# Designing a minibinder for YiaG

The target is the DNA-binding transcriptional regulator YiaG, from Rhodobacterales.

Target sequence: MQTHQEKYHYTECGLDTVYLLNGFEVTETPYGRGVSIHDVDGLHRAIGLQLSEQSAPLSGREFRFIRHELDLSQKALAVLIGVDEQSIARWEKDKTKIPAPAQRLVGAYYRDKVNDEETGLADALERLSALDAEMHRLMTLARSSEDQWIVCAA

Starting binder: GSRRYKAPISMPGGTQVVLEPADEALRDALAALRAQLPADYDPYDEDDVPFDASGAPTVEEAIDLFIARLEELQ

Structure prediction before any mutation:
Amino acid sequence: MQTHQEKYHYTECGLDTVYLLNGFEVTETPYGRGVSIHDVDGLHRAIGLQLSEQSAPLSGREFRFIRHELDLSQKALAVLIGVDEQSIARWEKDKTKIPAPAQRLVGAYYRDKVNDEETGLADALERLSALDAEMHRLMTLARSSEDQWIVCAA
Amino acid sequence: GSRRYKAPISMPGGTQVVLEPADEALRDALAALRAQLPADYDPYDEDDVPFDASGAPTVEEAIDLFIARLEELQ
Repeated sequence: MQTHQEKYHYTECGLDTVYLLNGFEVTETPYGRGVSIHDVDGLHRAIGLQLSEQSAPLSGREFRFIRHELDLSQKALAVLIGVDEQSIARWEKDKTKIPAPAQRLVGAYYRDKVNDEETGLADALERLSALDAEMHRLMTLARSSEDQWIVCAA
Repeated sequence: GSRRYKAPISMPGGTQVVLEPADEALRDALAALRAQLPADYDPYDEDDVPFDASGAPTVEEAIDLFIARLEELQ
């Protein structure tokens, strides 16, 4: 515990609300102050998990952080969750309110990706968004030998 | 905000160094480098990609590489 250092205001992630208590070292150099931050991938994972689990509405910057950590463009995320790309752009600039269902879906998707698909939600969502591109396909049904209606594979 | 005058530098082992330039000349050089970004650049959509100093084993060497790059762009 031991440090007399001030907290480090970590704005490089695009958020202005993140402060590090430790996990960084300050070096004074001829060119200025250099701050080394240990394990940036792990830091971003901790931030993302915290944001994905919060009940409070995400800010536009917080929503963008999650999208950026997923390595998805605004267009790709829009396809994934079934919204218009311009809606994501407006959410991220705080022009319109992020709907609670969209926030919850993206948070659940993020948690599933970070935890290596332990729930299957991310796989299911990705399959459904891909099927949307093939809308209006015929559905064929048959009675099985166990007397149940089944949807036949195409 | 203050991101304009912070330069992220990637080092080996998942460490990132953030340089906060000490003098006005270095701050101006960094700002000039960033002014070369596309006119439609949105800082909230794409933060600066950290300068790659993956060959630098120390913070001092990583910073020296970054400074040399800034000087080349002048």

Plausible as they may be, all structures and binding effects here are computed, not measured.

## The binder's central strand and its surroundings

The binder's Leu26, in its first helix, rests against target Tyr31. Does binding drop with Leu26Arg?

Prediction: Yes, it drops. The variant cannot be placed reliably on the target, so its contacts are unknown. A long, positive side chain may fit poorly beside the aromatic ring. The starting design remains the running best.

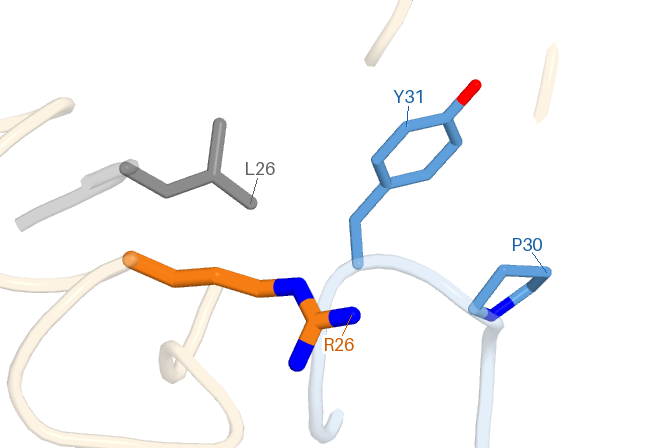
Leu26Arg overlaid on the earlier pose, with the old side chain in gray, the new in orange, and target Pro30 and Tyr31 in blue. These views use one predicted model apiece and draw its polar contacts as dashes; the discussion ignores those that don't recur across predictions.

Binder Tyr44, in a loop, lies against target Arg61 and Arg64, while Glu60, in the binder's second helix, grazes target Thr27. Would Tyr44Arg/Glu60Asp be an upgrade?

Prediction: No, a large downgrade, with no dependable model of the complex. Arginine could be repelled by the target's arginines, but the effects of the two swaps cannot be separated.

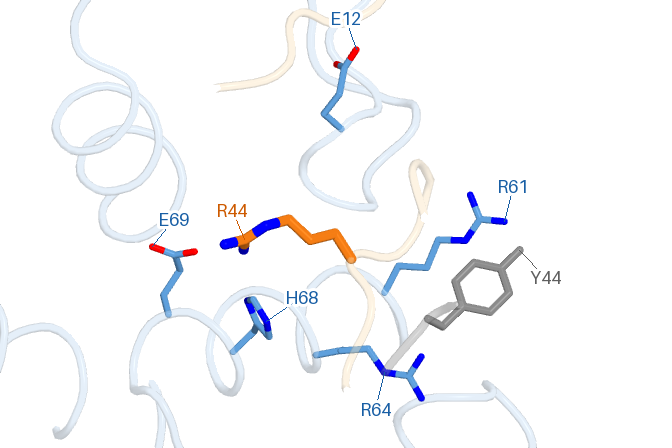
Tyr44Arg on the earlier pose, with target Arg61, Arg64, His68 and Glu69.

The binder's second strand, central to the interface, pairs backbone to backbone with the target. Its Gln16 bonds to target Ile37 and touches Val40, and its Glu20 bonds to and leans on target Arg33. Is Gln16Asp/Glu20Asp deleterious to binding?

Prediction: Yes, severely. No clear binding mode emerges. Aspartate is a poor strand former, so either swap or both may unsettle the pairing.

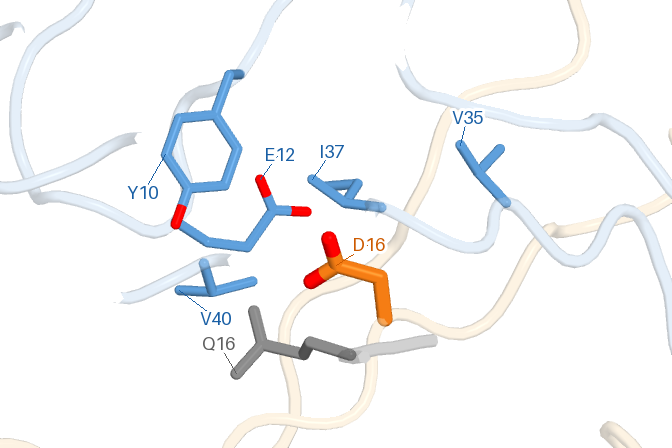
Gln16Asp on the earlier pose, near target Tyr10, Glu12, Ile37 and Val40.

On the same binder strand, Gly14 makes backbone hydrogen bonds with target Asp39 and Val40. Is Gly14Lys a stronger or weaker binder than the running best?

Prediction: Much weaker, and its placement is uncertain. Having no side chain, glycine probably allows a close approach or a backbone shape that lysine cannot match.

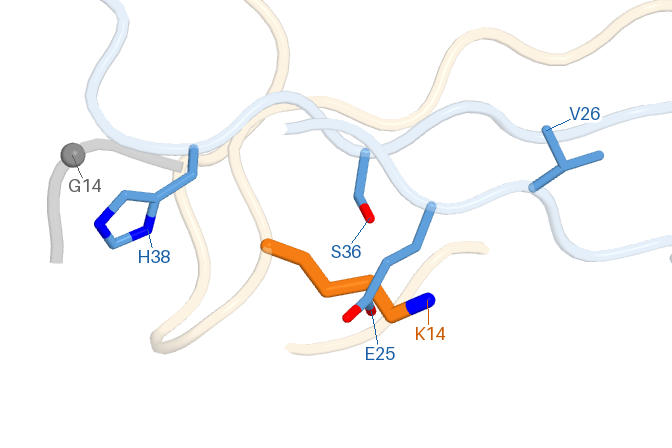
Gly14Lys on the earlier pose, with target Glu25, Val26, Ser36 and His38.

Binder Gln16 pairs with target Ile37 and contacts Val40. In short, what is the expected effect of Gln16Gly?

Prediction: It is expected to diminish binding greatly, leaving no trustworthy pose. Glycine can still form backbone bonds in principle, but it likely loosens the strand and offers target Val40 no side chain to pack against.

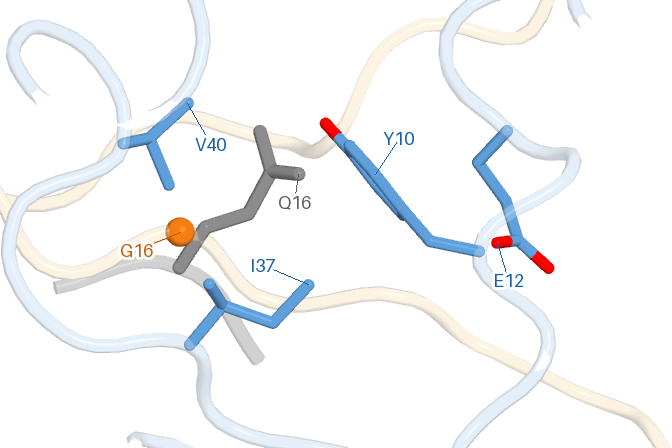
Gln16Gly beside target Tyr10, Glu12, Ile37 and Val40.

Binder Glu20 lies along target Arg33, their backbones hydrogen-bonded. With Glu20Asp alone, does the design bind less or more avidly?

Prediction: Far less avidly, and the contacts cannot be resolved. The charge is unchanged, which points to aspartate's shorter reach or weaker strand preference. This swap could by itself account for the result of Gln16Asp/Glu20Asp.

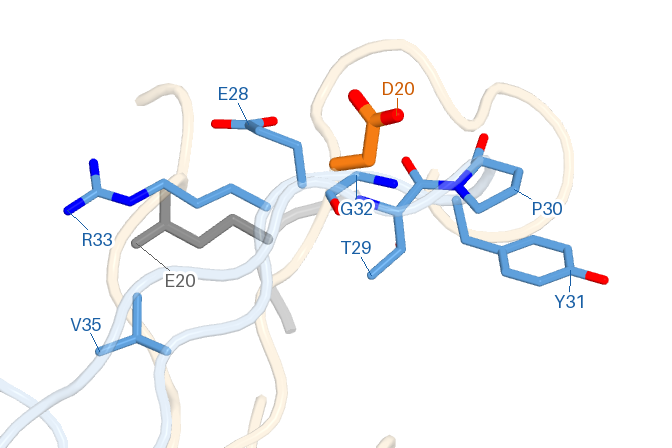
Glu20Asp on the earlier pose, near target Tyr31, Gly32, Arg33 and Val35.

## The loop facing the target's helices

In the binder's loop, Asp42 forms salt bridges with target Arg64 and Lys93. Judge Asp42Asn: does binding drop?

Prediction: No, it climbs, and this design becomes the running best. The neutral asparagine has no lasting target contact, so its own interactions do not explain the gain. Binder Tyr44 now has different partners, however, suggesting that losing the salt bridges lets the loop settle elsewhere.

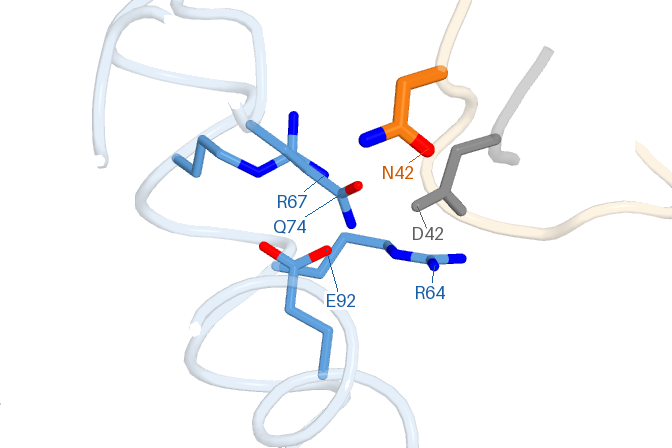
Asp42Asn with the old binder overlaid on the new pose, near target Arg64, Arg67, Gln74 and Glu92.

Binder Tyr44 now nestles against target Cys13, Phe65 and His68 and hydrogen-bonds to Glu69. Suppose Tyr44Met is swapped in. Is that an upgrade?

Prediction: No, a downgrade. Methionine finds no consistent partner, and binder Leu26 also loses contact with target Tyr31. The site seems to favor a flat ring with a hydrogen-bonding tip over a flexible nonpolar chain.

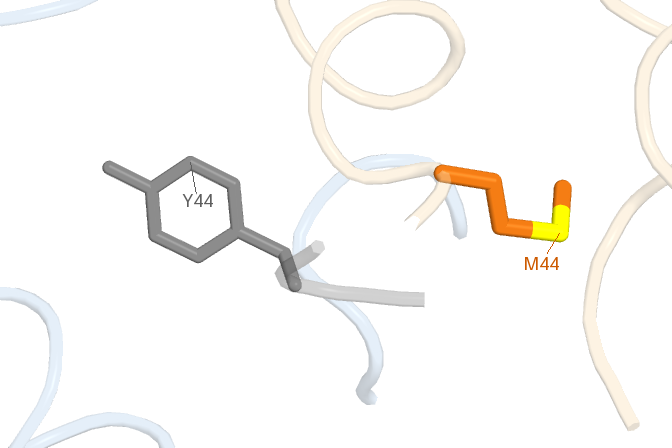
Tyr44Met, with the old binder overlaid on the new pose.

## The paired strands and the interface rim

Pro21 ends the binder's central strand, just brushing target Tyr31 and Gly32. Is Pro21Lys deleterious?

Prediction: Yes, strongly, with no convincing bound arrangement. So faint a contact hardly explains the loss. Proline's rigid ring may instead hold the neighboring backbone in position for pairing.

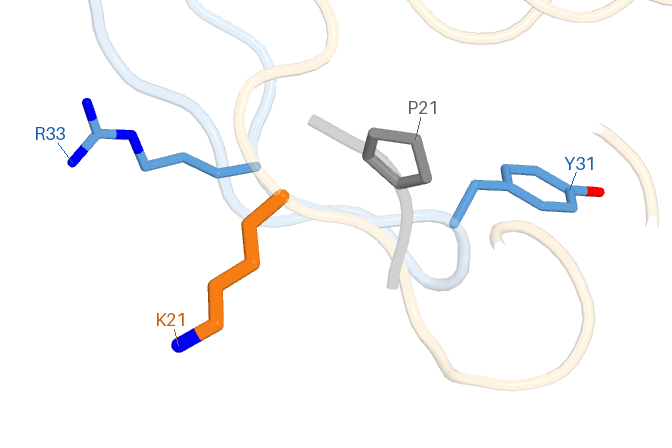
Pro21Lys on the earlier pose, beside target Tyr31 and Arg33.

The binder's loop residue Asp45 makes only glancing contact with target Thr11 and Gly14. Is Asp45Ile stronger or weaker than the running best?

Prediction: Far weaker, and where it sits is unclear. The old contacts offer little explanation. Aspartate often stabilizes turns, so a branched, nonpolar replacement might distort the loop carrying binder Tyr44.

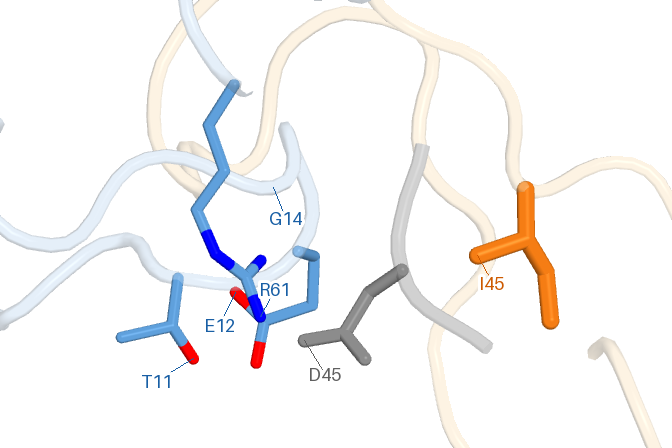
Asp45Ile on the earlier pose, with target Thr11, Glu12, Gly14 and Arg61.

In the running best, binder Glu20 has a salt bridge to target Arg33 as well as its backbone bond. What should Glu20Asp do in this setting?

Prediction: It should diminish binding sharply, again without a reliable pose. The same result in two backgrounds suggests that negative charge is not enough here, and that glutamate's length or suitability for a strand matters.

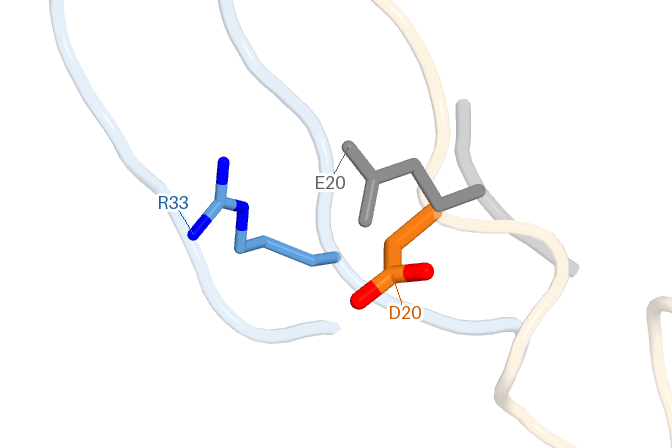
Glu20Asp on the earlier pose, next to target Arg33.

Asp48, on the binder's third strand, skims target Glu12. Does Asp48Gly bind less or more avidly than the running best?

Prediction: Much less avidly, with an ill-defined complex. Removing an acid near another acid might seem helpful, but glycine's flexibility probably costs the strand more than is gained.

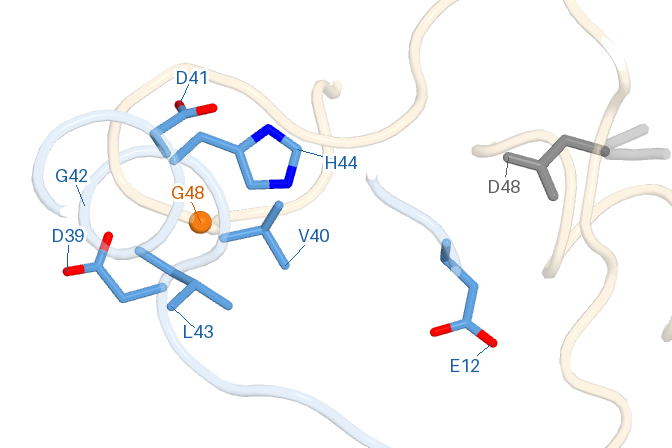
Asp48Gly on the earlier pose, with target Glu12 and the stretch from Asp39 to His44.

Leu19, on the binder's central strand, presses against target Tyr31 and Gly32. Does binding fall with Leu19Phe?

Prediction: No, it rises, and Leu19Phe joins Asp42Asn in the running best. Phenylalanine keeps both partners, and its broad ring may cover this turn of the target more fully. Binder Arg3, Val17 and Val59 gain contacts with target Thr11, Gly34 and Thr27, respectively, while binder Lys6 loses its hydrogen bond to Thr11.

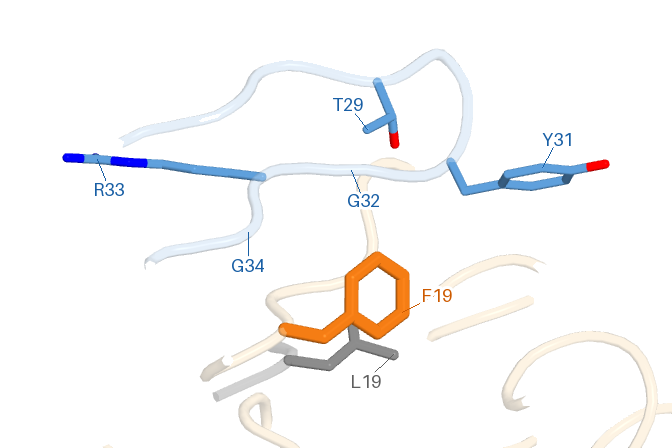
Leu19Phe among target Thr29, Tyr31, Gly32, Arg33 and Gly34.

From the binder's second helix, Glu60 only just reaches target Thr27 and Thr29. Would swapping in Glu60His be an upgrade?

Prediction: No, a steep downgrade, and no pose can be trusted. Those marginal contacts do not account for it. Glutamate may help by supporting the binder's own helix.

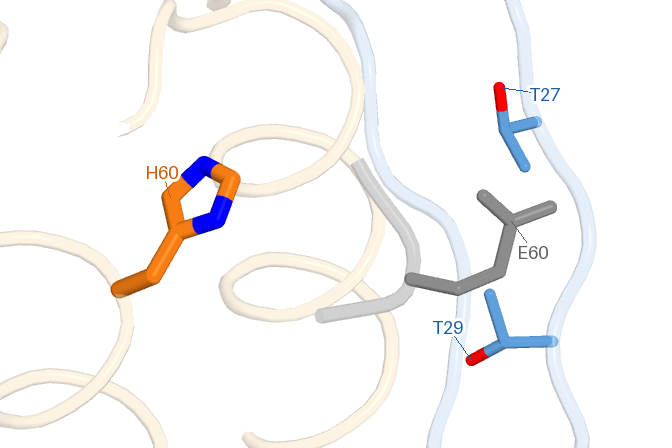
Glu60His on the earlier pose, near target Thr27 and Thr29.

## Around target Glu12, Tyr31 and Val40

At this point binder Asp48 has no persistent contact with the target. Is Asp48Val deleterious?

Prediction: No, it is highly advantageous and is carried forward. Val48 packs against target Glu12, and binder Phe19 now also reaches target Arg33, although binder Arg3 and Ile63 let go of target Thr11 and Tyr31, respectively. Like glycine, valine removes a negative charge, but its branched side chain also favors a strand and supplies packing surface, which likely explains the difference.

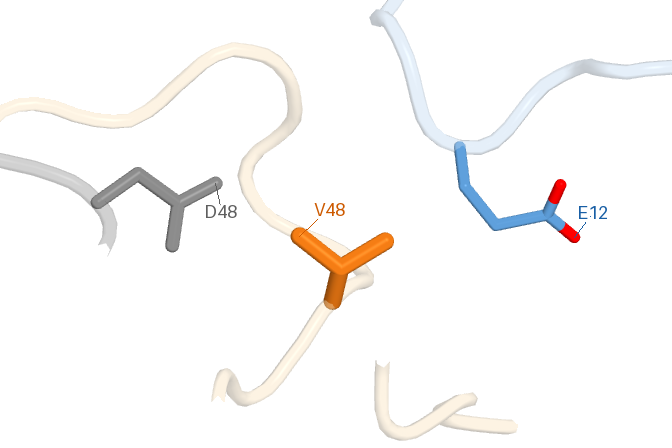
Asp48Val beside target Glu12, with the old binder overlaid on the new pose.

Binder Leu26 still leans on target Tyr31. Is Leu26Asp stronger or weaker than the running best?

Prediction: Neither, about on par, so leucine stays. Aspartate makes no regular contact with the target, implying that this packing is dispensable by now. The earlier loss with arginine may reflect its size or charge, or a less forgiving starting interface.

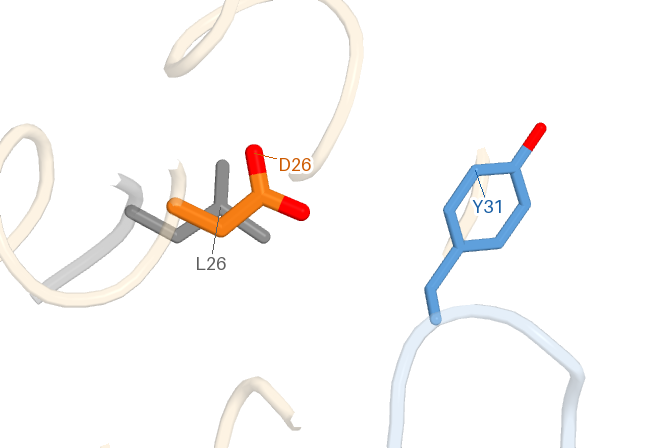
Leu26Asp with target Tyr31.

Pro8, on the binder's first strand, has no stable target contact, while binder Gln16 pairs with target Ile37 and touches Val40. What is the expected effect of Pro8Leu/Gln16Leu?

Prediction: It is expected to enhance binding, and both swaps enter the running best. Leu8 meets target Glu12, Leu16 keeps glutamine's contacts, and binder Ala22 gains packing against target Tyr31. Replacing proline may regularize the strand while adding surface, though this design alone cannot assign the credit.

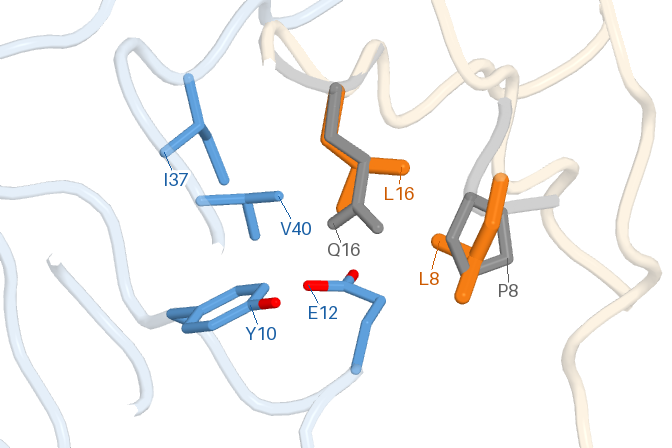
Pro8Leu/Gln16Leu with target Tyr10, Glu12, Ile37 and Val40.

Binder Val48 sits against target Glu12. Does Val48Ile bind less or more avidly?

Prediction: About equally avidly, and valine is kept. Isoleucine makes the same contact. Both side chains branch next to the backbone and suit strands, so the extra carbon apparently adds little.

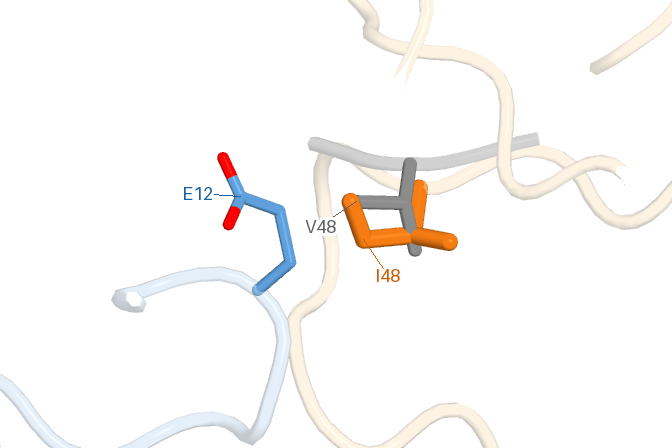
Val48Ile next to target Glu12.

Binder Leu16 bonds through its backbone to target Ile37 and rests on Val40. Judge the reversal Leu16Gln: does binding drop?

Prediction: No, it holds steady, and the running best keeps leucine. Glutamine preserves both contacts. Since this variant retains Pro8Leu, that swap probably supplied most of the gain from Pro8Leu/Gln16Leu.

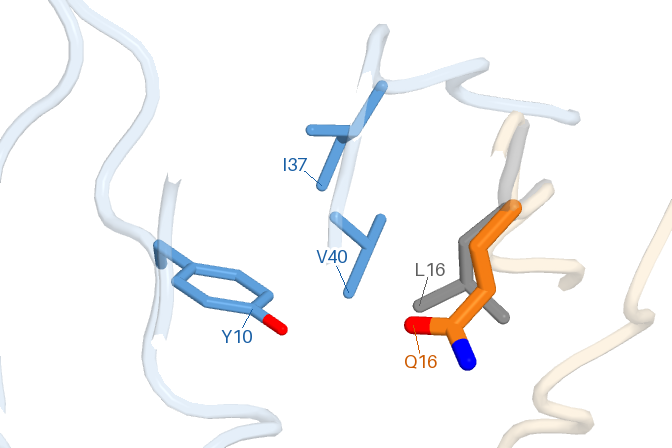
Leu16Gln beside target Tyr10, Ile37 and Val40.

## The interface as a whole

The best design overall carries Pro8Leu/Gln16Leu/Leu19Phe/Asp42Asn/Asp48Val. It is predicted to bind far better than the start, with a confidently modelled interface.

Final binder: GSRRYKALISMPGGTLVVFEPADEALRDALAALRAQLPADYNPYDEDVVPFDASGAPTVEEAIDLFIARLEELQ

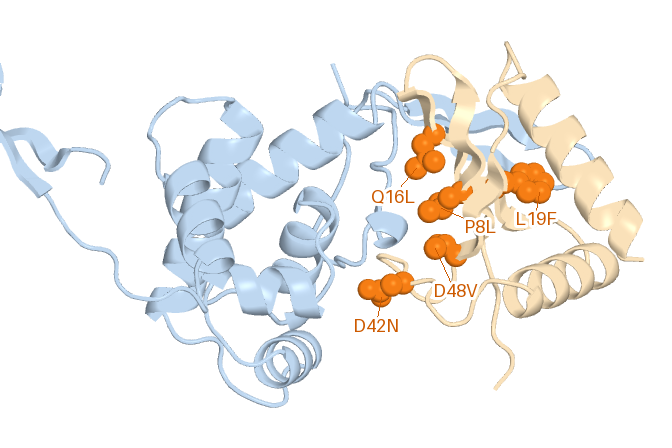
The final complex, with the target in pale blue, the binder in pale orange and the changed side chains as orange spheres.

What does this target want from a binder? The predictions favor a strand that pairs with its backbone, with binder Gly14, Leu16, Val18 and Glu20 and the adjoining Ala22 bonding to target Val40, Ile37, Val35, Arg33 and Tyr31, respectively. Along this stretch they favor glycine at 14, leucine or glutamine at 16, glutamate at 20 and proline at 21, with phenylalanine at 19 covering target Tyr31 through Arg33.

Beside the strand, they favor nonpolar side chains against target Glu12: valine or isoleucine at binder position 48 and probably leucine at 8, alongside the salt bridge from binder Lys6. In the binder's loop, they prefer neutral asparagine to aspartate at 42, which ends up against target His68. They also favor tyrosine at 44, which lies among target Cys13, His44, Phe65 and His68 and hydrogen-bonds to Glu69.

They disfavor glycine at binder strand positions 16 and 48, aspartate at 20, lysine at 14 or 21, arginine at 26 and methionine at 44. Isoleucine at 45 and histidine at 60 also fare badly in the models, a warning that a residue with little target contact is not necessarily free to change.